The starting design is an antibody Fv directed at the RNA-binding protein KhpA from an unclassified Candidatus Dependentiae bacterium. Residues are numbered sequentially along each chain, not by an antibody numbering scheme.

Target sequence, possibly a single domain: MIKDLVEYTIKKIVEEPEKVSVIETQEGKRIVLEVRVASVDVGKVIGKEGRTIKALRNMVSALSEKDSEFLLDVVEAK

Starting design: VH: EVHLLESGGNLVQPGGSLRLSCAASGFTLSSYGMSWVRQAPGKGLEWVSGVDSSGSYTDYADAVKGRFTITRDNSKNTLYLQMNSLRAEDTAIYYCAKSSGRTPFHGFDSWGQGTLVTVSS VL: DIQMTQSPSSLSASVGDRVTITCQASQDINKDLAWYQQKPGKAPELRIYDASRLQTGVPSRFSGSGSGTDFTFTISSLQPEDIATYYCQQNDLLPLTFGPGTKVDIK

Heavy CDR-H3 lies against the target's strands at E34, L71, D73 and V75, while CDR-H2 reaches target I46 and E76. Light CDR-L3 covers target E49, G50, R51 and K54, and CDR-L2 pairs with target R30 and E69. All structures and binding outcomes here come from computation, not measurement. The starting design serves as the initial working design, the reference for each round.

Round 1 combines heavy S54M and light L93F. The serine rests on target E76, and the leucine on target G50, R51 and K54. Predicted affinity falls. Heavy M54 only grazes E76, and light F93 loses G50. Heavy Y57 also loses its hydrogen bonds to the target backbone, and light D50 its salt bridge to target R30, suggesting a shifted fit.

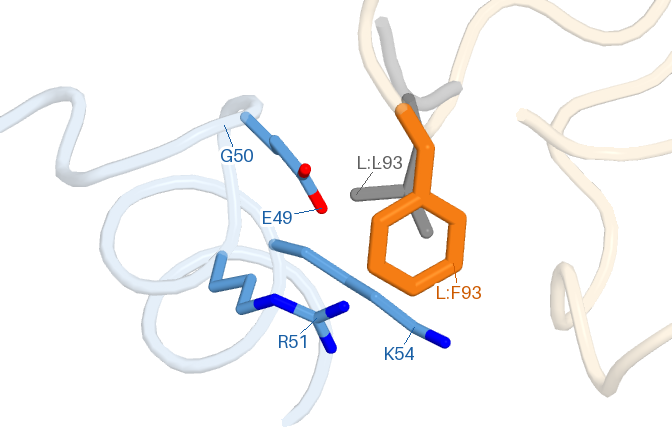
Light L93F beside target E49, G50, R51 and K54, with the old side chain gray, the new one orange and the target blue. Here and below, any dashes link polar atoms that lie close in one sampled model; the text goes by what most predictions agree on, which may be fewer bonds.

Round 2 pairs heavy T103K with light D92W. The threonine skims target I46, R57, D73 and V74, and the aspartate forms a salt bridge with target K54. The pair is computed to be strongly unfavorable. No reliable pose emerges, but removing an acid and adding a base plausibly suits the target's K54 and R57 poorly.

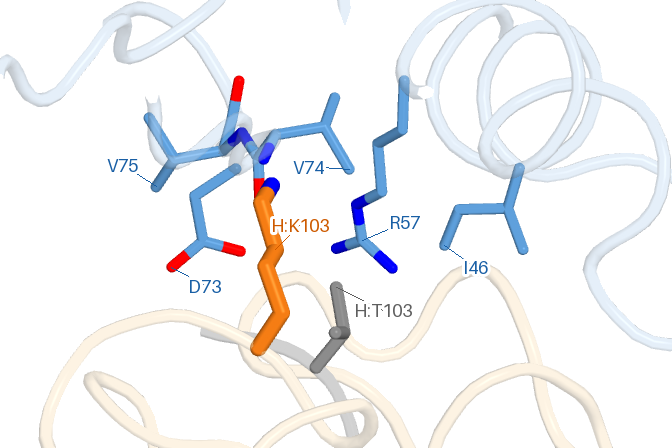
Heavy T103K, overlaid on the working design's pose, with target I46, R57, D73, V74 and V75.

Round 3 introduces heavy F105L, heavy H106K and light L94K. Heavy F105 contacts target I46 and G50, heavy H106 lies on target L71 and hydrogen-bonds to D73, and light L94 meets target E49. Predicted affinity drops sharply. The complex cannot be modelled with confidence, and no single cause can be identified.

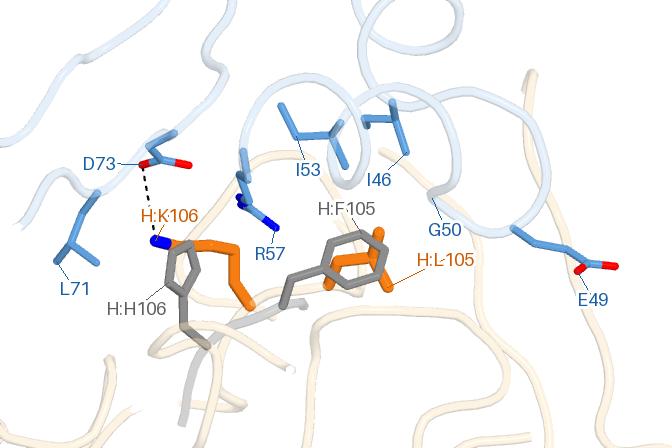
Heavy H106K and F105L with target I46, G50, L71 and D73.

In round 4, heavy H106I replaces the histidine on target L71 and D73, and light L93S replaces the leucine on target G50, R51 and K54. These mutations are predicted to weaken binding greatly. The pose is uncertain, although isoleucine cannot supply the hydrogen bond and serine offers little nonpolar surface.

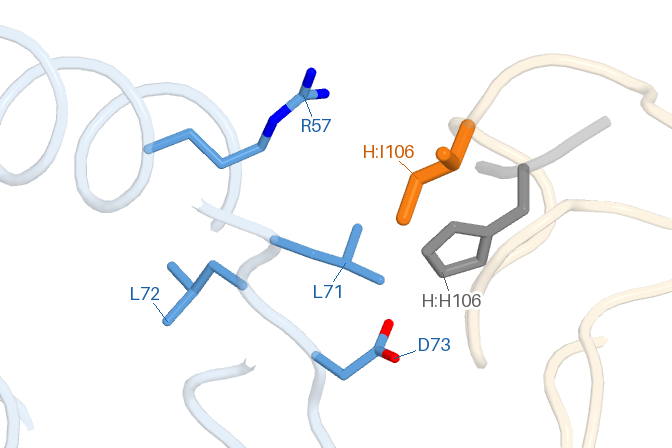
Heavy H106I with target R57, L71, L72 and D73.

Round 5 tests heavy Y57F and light L94Y. The tyrosine lies on target I46 and hydrogen-bonds to the backbone of G47 and G50, while the leucine contacts target E49. The combination is expected to reduce affinity. Heavy F57 keeps I46 but lacks the bonding hydroxyl, and light Y94 retains the backbone bond to E49. Light D50 loses target R30 and approaches the like-charged E69, which may contribute.

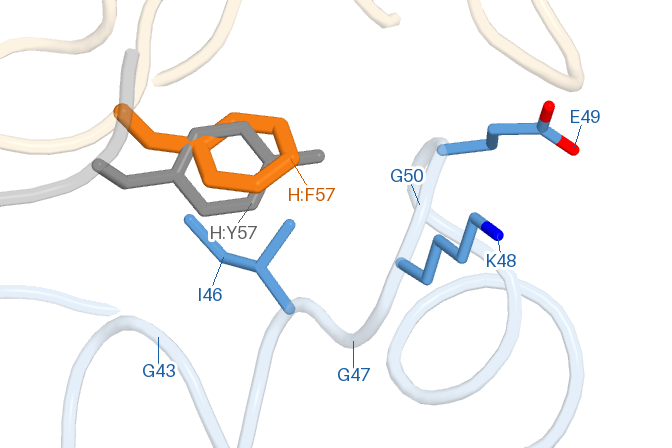
Heavy Y57F beside target I46, G47 and G50.

Round 6 changes the histidine at target L71 and D73 with heavy H106R, and the leucine at target G50, R51 and K54 with light L93Y. Predicted affinity falls steeply. No dependable pose is available to explain this, though both replacements are larger and may crowd their sites.

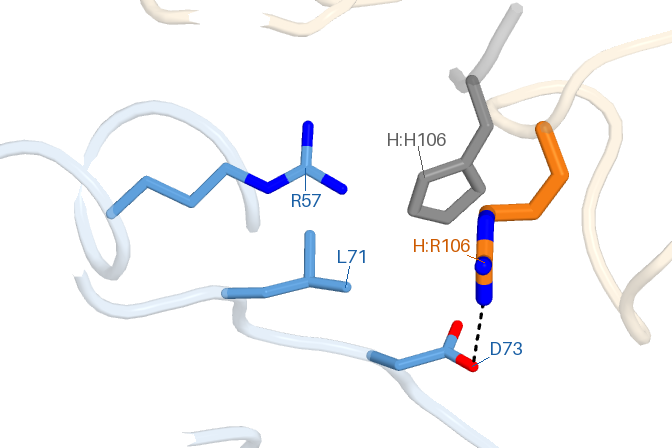
Heavy H106R with target R57, L71 and D73.

Round 7 makes light L93F alone, again replacing the leucine against target G50, R51 and K54. The mutation is computed to be unfavorable. As in round 1, light F93 loses G50, heavy Y57 loses its backbone bonds, and light D50 loses its salt bridge. New CDR-H3 contacts with target E27 and R30 apparently do not compensate. The ring probably fits this spot less well than leucine and displaces its neighbors.

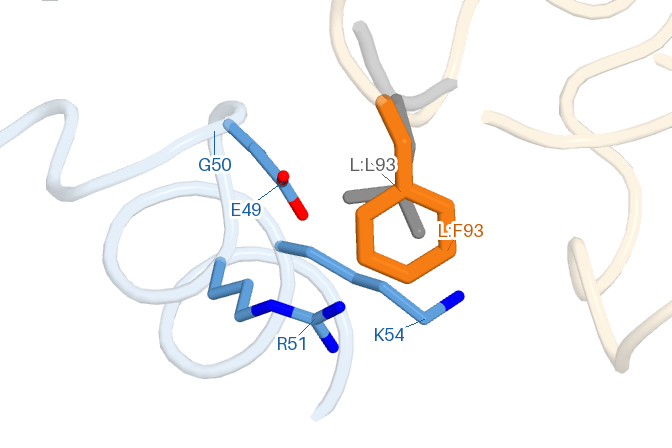
Light L93F with target E49, G50, R51 and K54.

Round 8 combines heavy D59G, light R53K and light L94F. The aspartate brushes target E49, and the leucine rests on it. The arginine forms a salt bridge with target E69 but lies near the positive R30. Together they are predicted to weaken binding. Heavy G59 has no stable contact, and light F94 keeps E49. Light K53 touches E69 without a salt bridge and light D50 nears that acid, so charge pairing may be poorer.

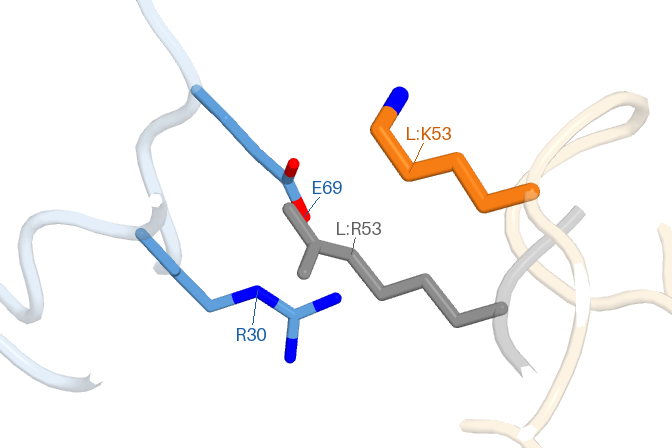
Light R53K with target R30 and E69.

Round 9 makes heavy S56A, where the serine sits at the edge of target S39 and V42. Predicted affinity is essentially unchanged. The alanine packs against V42, apparently too small a gain to matter, and the serine is retained.

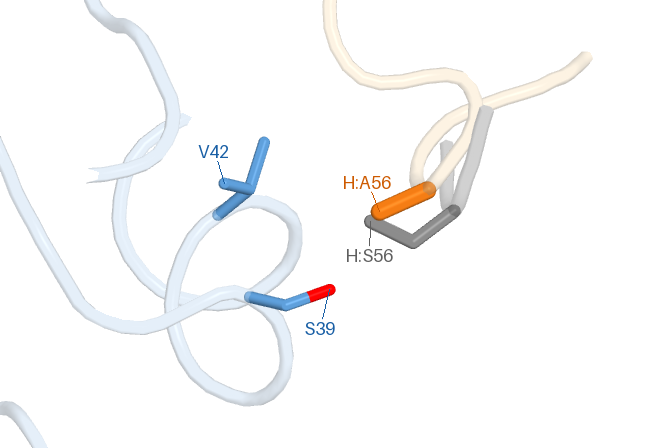
Heavy S56A with target S39 and V42.

Round 10 introduces heavy S54M, heavy R102H and light L93W. The serine touches target E76, and the leucine target G50, R51 and K54. The arginine lies on target D73 and V75 and forms a salt bridge with E34. The set is expected to reduce affinity. Heavy M54 keeps E76, while heavy H102 keeps D73 and V75 but loses E34. Light W93 exchanges G50 for E49 and heavy Y57 loses its backbone bonds, resembling the disturbance seen with light F93.

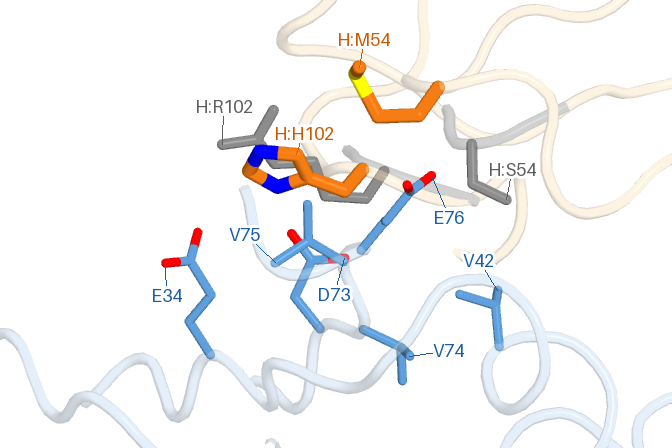
Heavy R102H and S54M with target E34, D73, V75 and E76.

Round 11 tests heavy F105V, light Y49F and light L93V. The phenylalanine covers target I46 and G50, the framework tyrosine grazes target R30, and the leucine lies on target G50, R51 and K54. The result is computed to be highly unfavorable. No trustworthy pose is found, but two short valines could leave the surface around G50 underfilled.

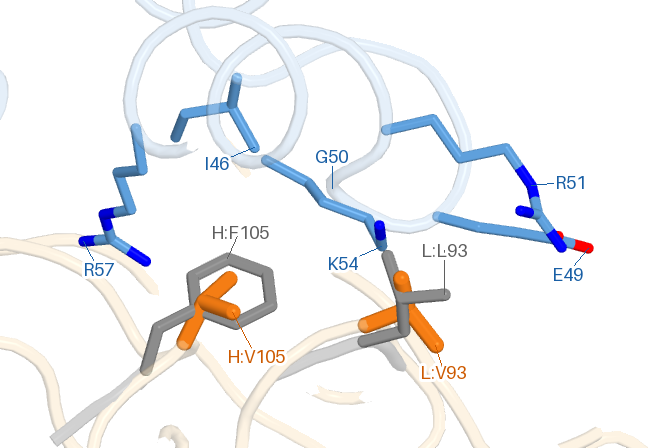
Heavy F105V and light L93V with target I46, G50, R51 and K54.

Round 12 combines heavy Y57F, heavy G101R and light R53H. The tyrosine contacts target I46 and the backbone of G47 and G50, the glycine hardly reaches target D73, and the arginine sits between target R30 and E69. Predicted affinity rises, and all three mutations enter the working design.

Heavy R101 forms a salt bridge with target E27 and lies across L71 and D73, though it also approaches R30. Light H53 contacts R30 and hydrogen-bonds to E69, probably with less repulsion than arginine. Heavy R102 gains a salt bridge to D73, while heavy H106 loses its bond there. The gains apparently outweigh this loss and that of the tyrosine hydroxyl, but no mutation can be credited alone.

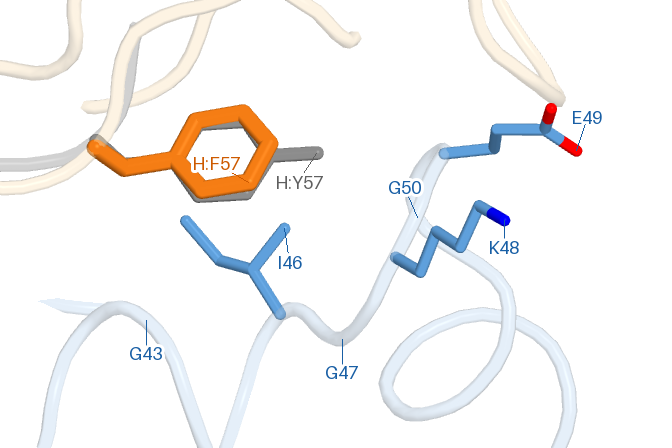
Heavy Y57F with target G43, I46, G47 and G50.

Round 13 makes heavy D52H, replacing an aspartate in marginal contact with target V42 and I46. This is predicted to strengthen binding and is carried forward. The histidine packs against V42 and hydrogen-bonds to the backbone of target V74. Heavy T103 gains contacts with target D73 and V74, and heavy F105 with target I53. A largely neutral ring probably suits this nonpolar patch better than a carboxylate, while still bonding to the strand.

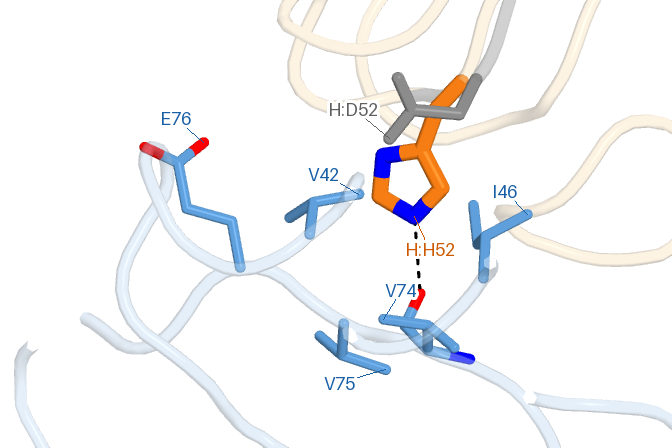
Heavy D52H with target V42, I46, V74, V75 and E76.

Round 14 pairs heavy R102Y with light D32Q. The arginine has salt bridges to target E34 and D73 and rests on V75, and the aspartate has a salt bridge to target R57. The pair is expected to enhance affinity, and both mutations join the working design. Heavy Y102 spreads over E34, D73 and V75, hydrogen-bonds to E34 and keeps the backbone bond to D73. Light Q32 lies against R57, and heavy H52 gains V75. Closer packing may outweigh the lost salt bridges, which can be worth little when exposed to water.

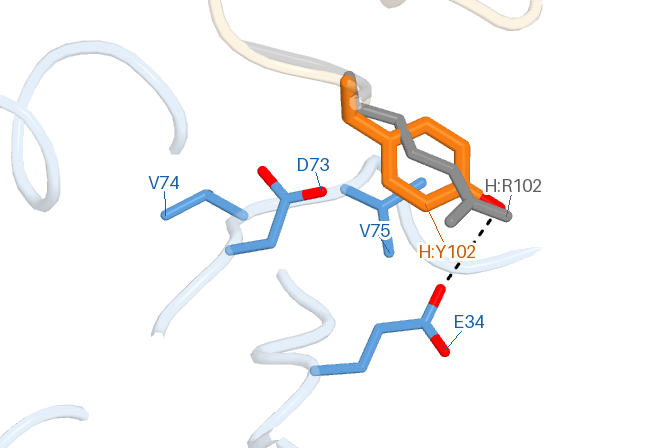
Heavy R102Y with target E34, D73, V74 and V75.

Round 15 makes heavy H106G, removing a side chain that now contacts only target L71. Predicted affinity holds about level, and the histidine stays. The glycine has no lasting contact, and heavy Y102 loses its bond to target E34. The histidine seems dispensable in this background, perhaps because heavy R101 also covers L71.

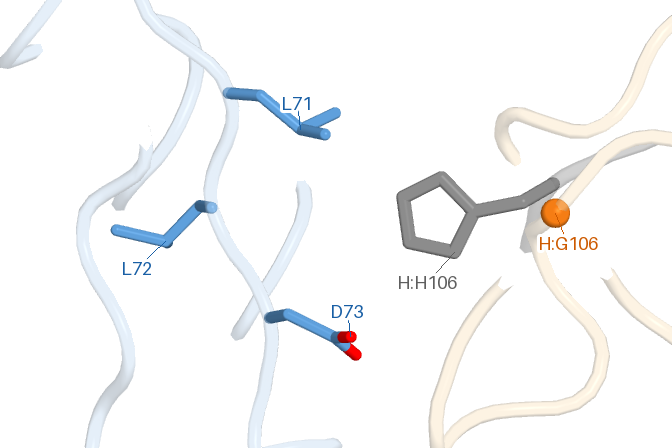
Heavy H106G with target L71, L72 and D73.

Round 16 introduces heavy H52T, heavy H106Q and light Q32H. Heavy H52 engages target V42, V75 and the V74 backbone, heavy H106 touches target L71, and light Q32 rests on target R57. Predicted affinity falls. Heavy Q106 keeps L71, but heavy T52 and light H32 make only glancing contacts. Losing the histidine's packing and backbone bond at heavy 52 is a likely contributor, consistent with round 13.

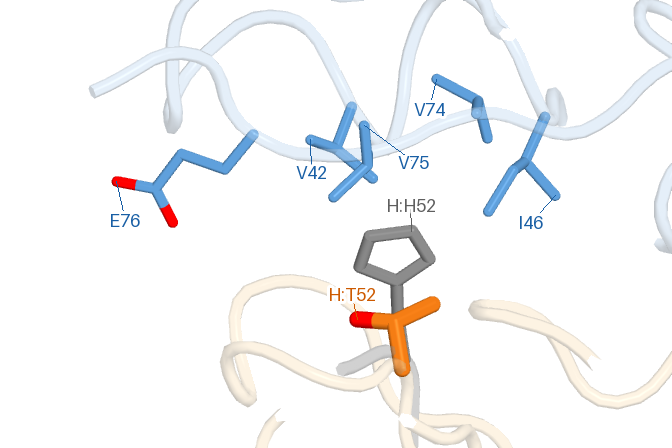
Heavy H52T with target V42, I46, V74, V75 and E76.

Round 17 tests light D28E, Y49I and N91K. The aspartate has a backbone hydrogen bond with target K54, while the tyrosine and asparagine skim target R30 and R57, respectively. The set is computed to be roughly neutral and is not adopted. Light E28 and K91 hardly reach the target, and light I49 has no consistent contact, suggesting that these positions are peripheral.

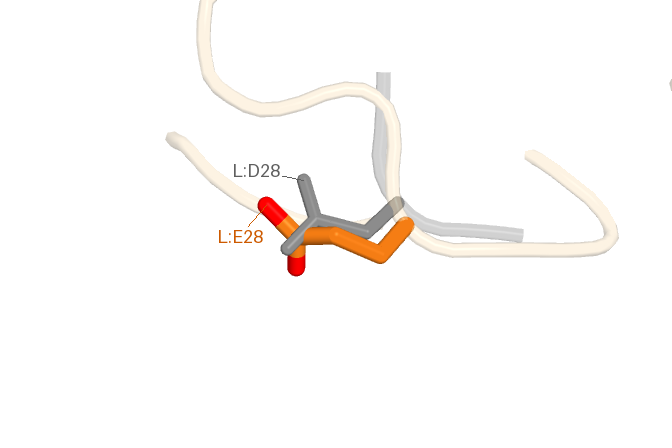
Light D28E, with no target residue near enough to be drawn.

The best design is that of round 14, carrying heavy D52H, Y57F, G101R and R102Y and light D32Q and R53H. Its interface is modelled with confidence, and its predicted affinity is far above that of the starting design.

Final design: VH: EVHLLESGGNLVQPGGSLRLSCAASGFTLSSYGMSWVRQAPGKGLEWVSGVHSSGSFTDYADAVKGRFTITRDNSKNTLYLQMNSLRAEDTAIYYCAKSSRYTPFHGFDSWGQGTLVTVSS VL: DIQMTQSPSSLSASVGDRVTITCQASQDINKQLAWYQQKPGKAPELRIYDASHLQTGVPSRFSGSGSGTDFTFTISSLQPEDIATYYCQQNDLLPLTFGPGTKVDIK

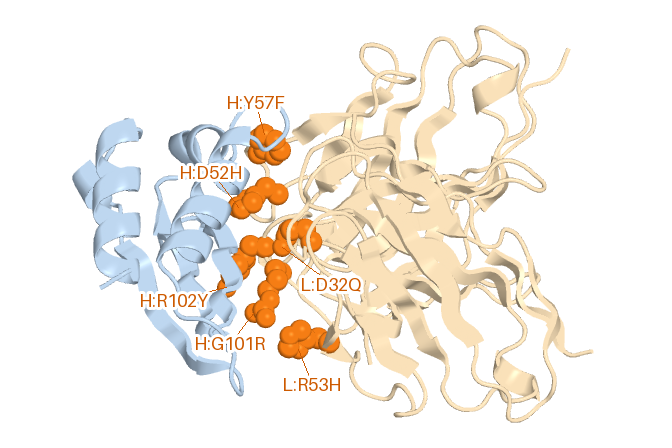
The final complex, with the target pale blue, the binder pale orange and the changed side chains as orange spheres.

The predictions favor a binder that covers the target's strands with large side chains able to both pack and make polar bonds. The clearest case is histidine at heavy 52, against target V42 and the V74 backbone. Arginine at heavy 101, tyrosine at heavy 102 and histidine at light 53 serve target E27, E34 and E69, respectively, although their support, like that for light Q32, comes only from combined mutations.

Around target I46 and G50, the favored design has aromatic rings at heavy 57 and 105 and leucine at light 93. It also retains light D92 against target K54 and R57, and light D50 against target R30. Heavy 56 tolerates alanine, and heavy 106 tolerates glycine in the improved background. The predictions argue against an aromatic ring at light 93 and, less directly, against shrinking light 93 or heavy 105, or removing the acid at light 92.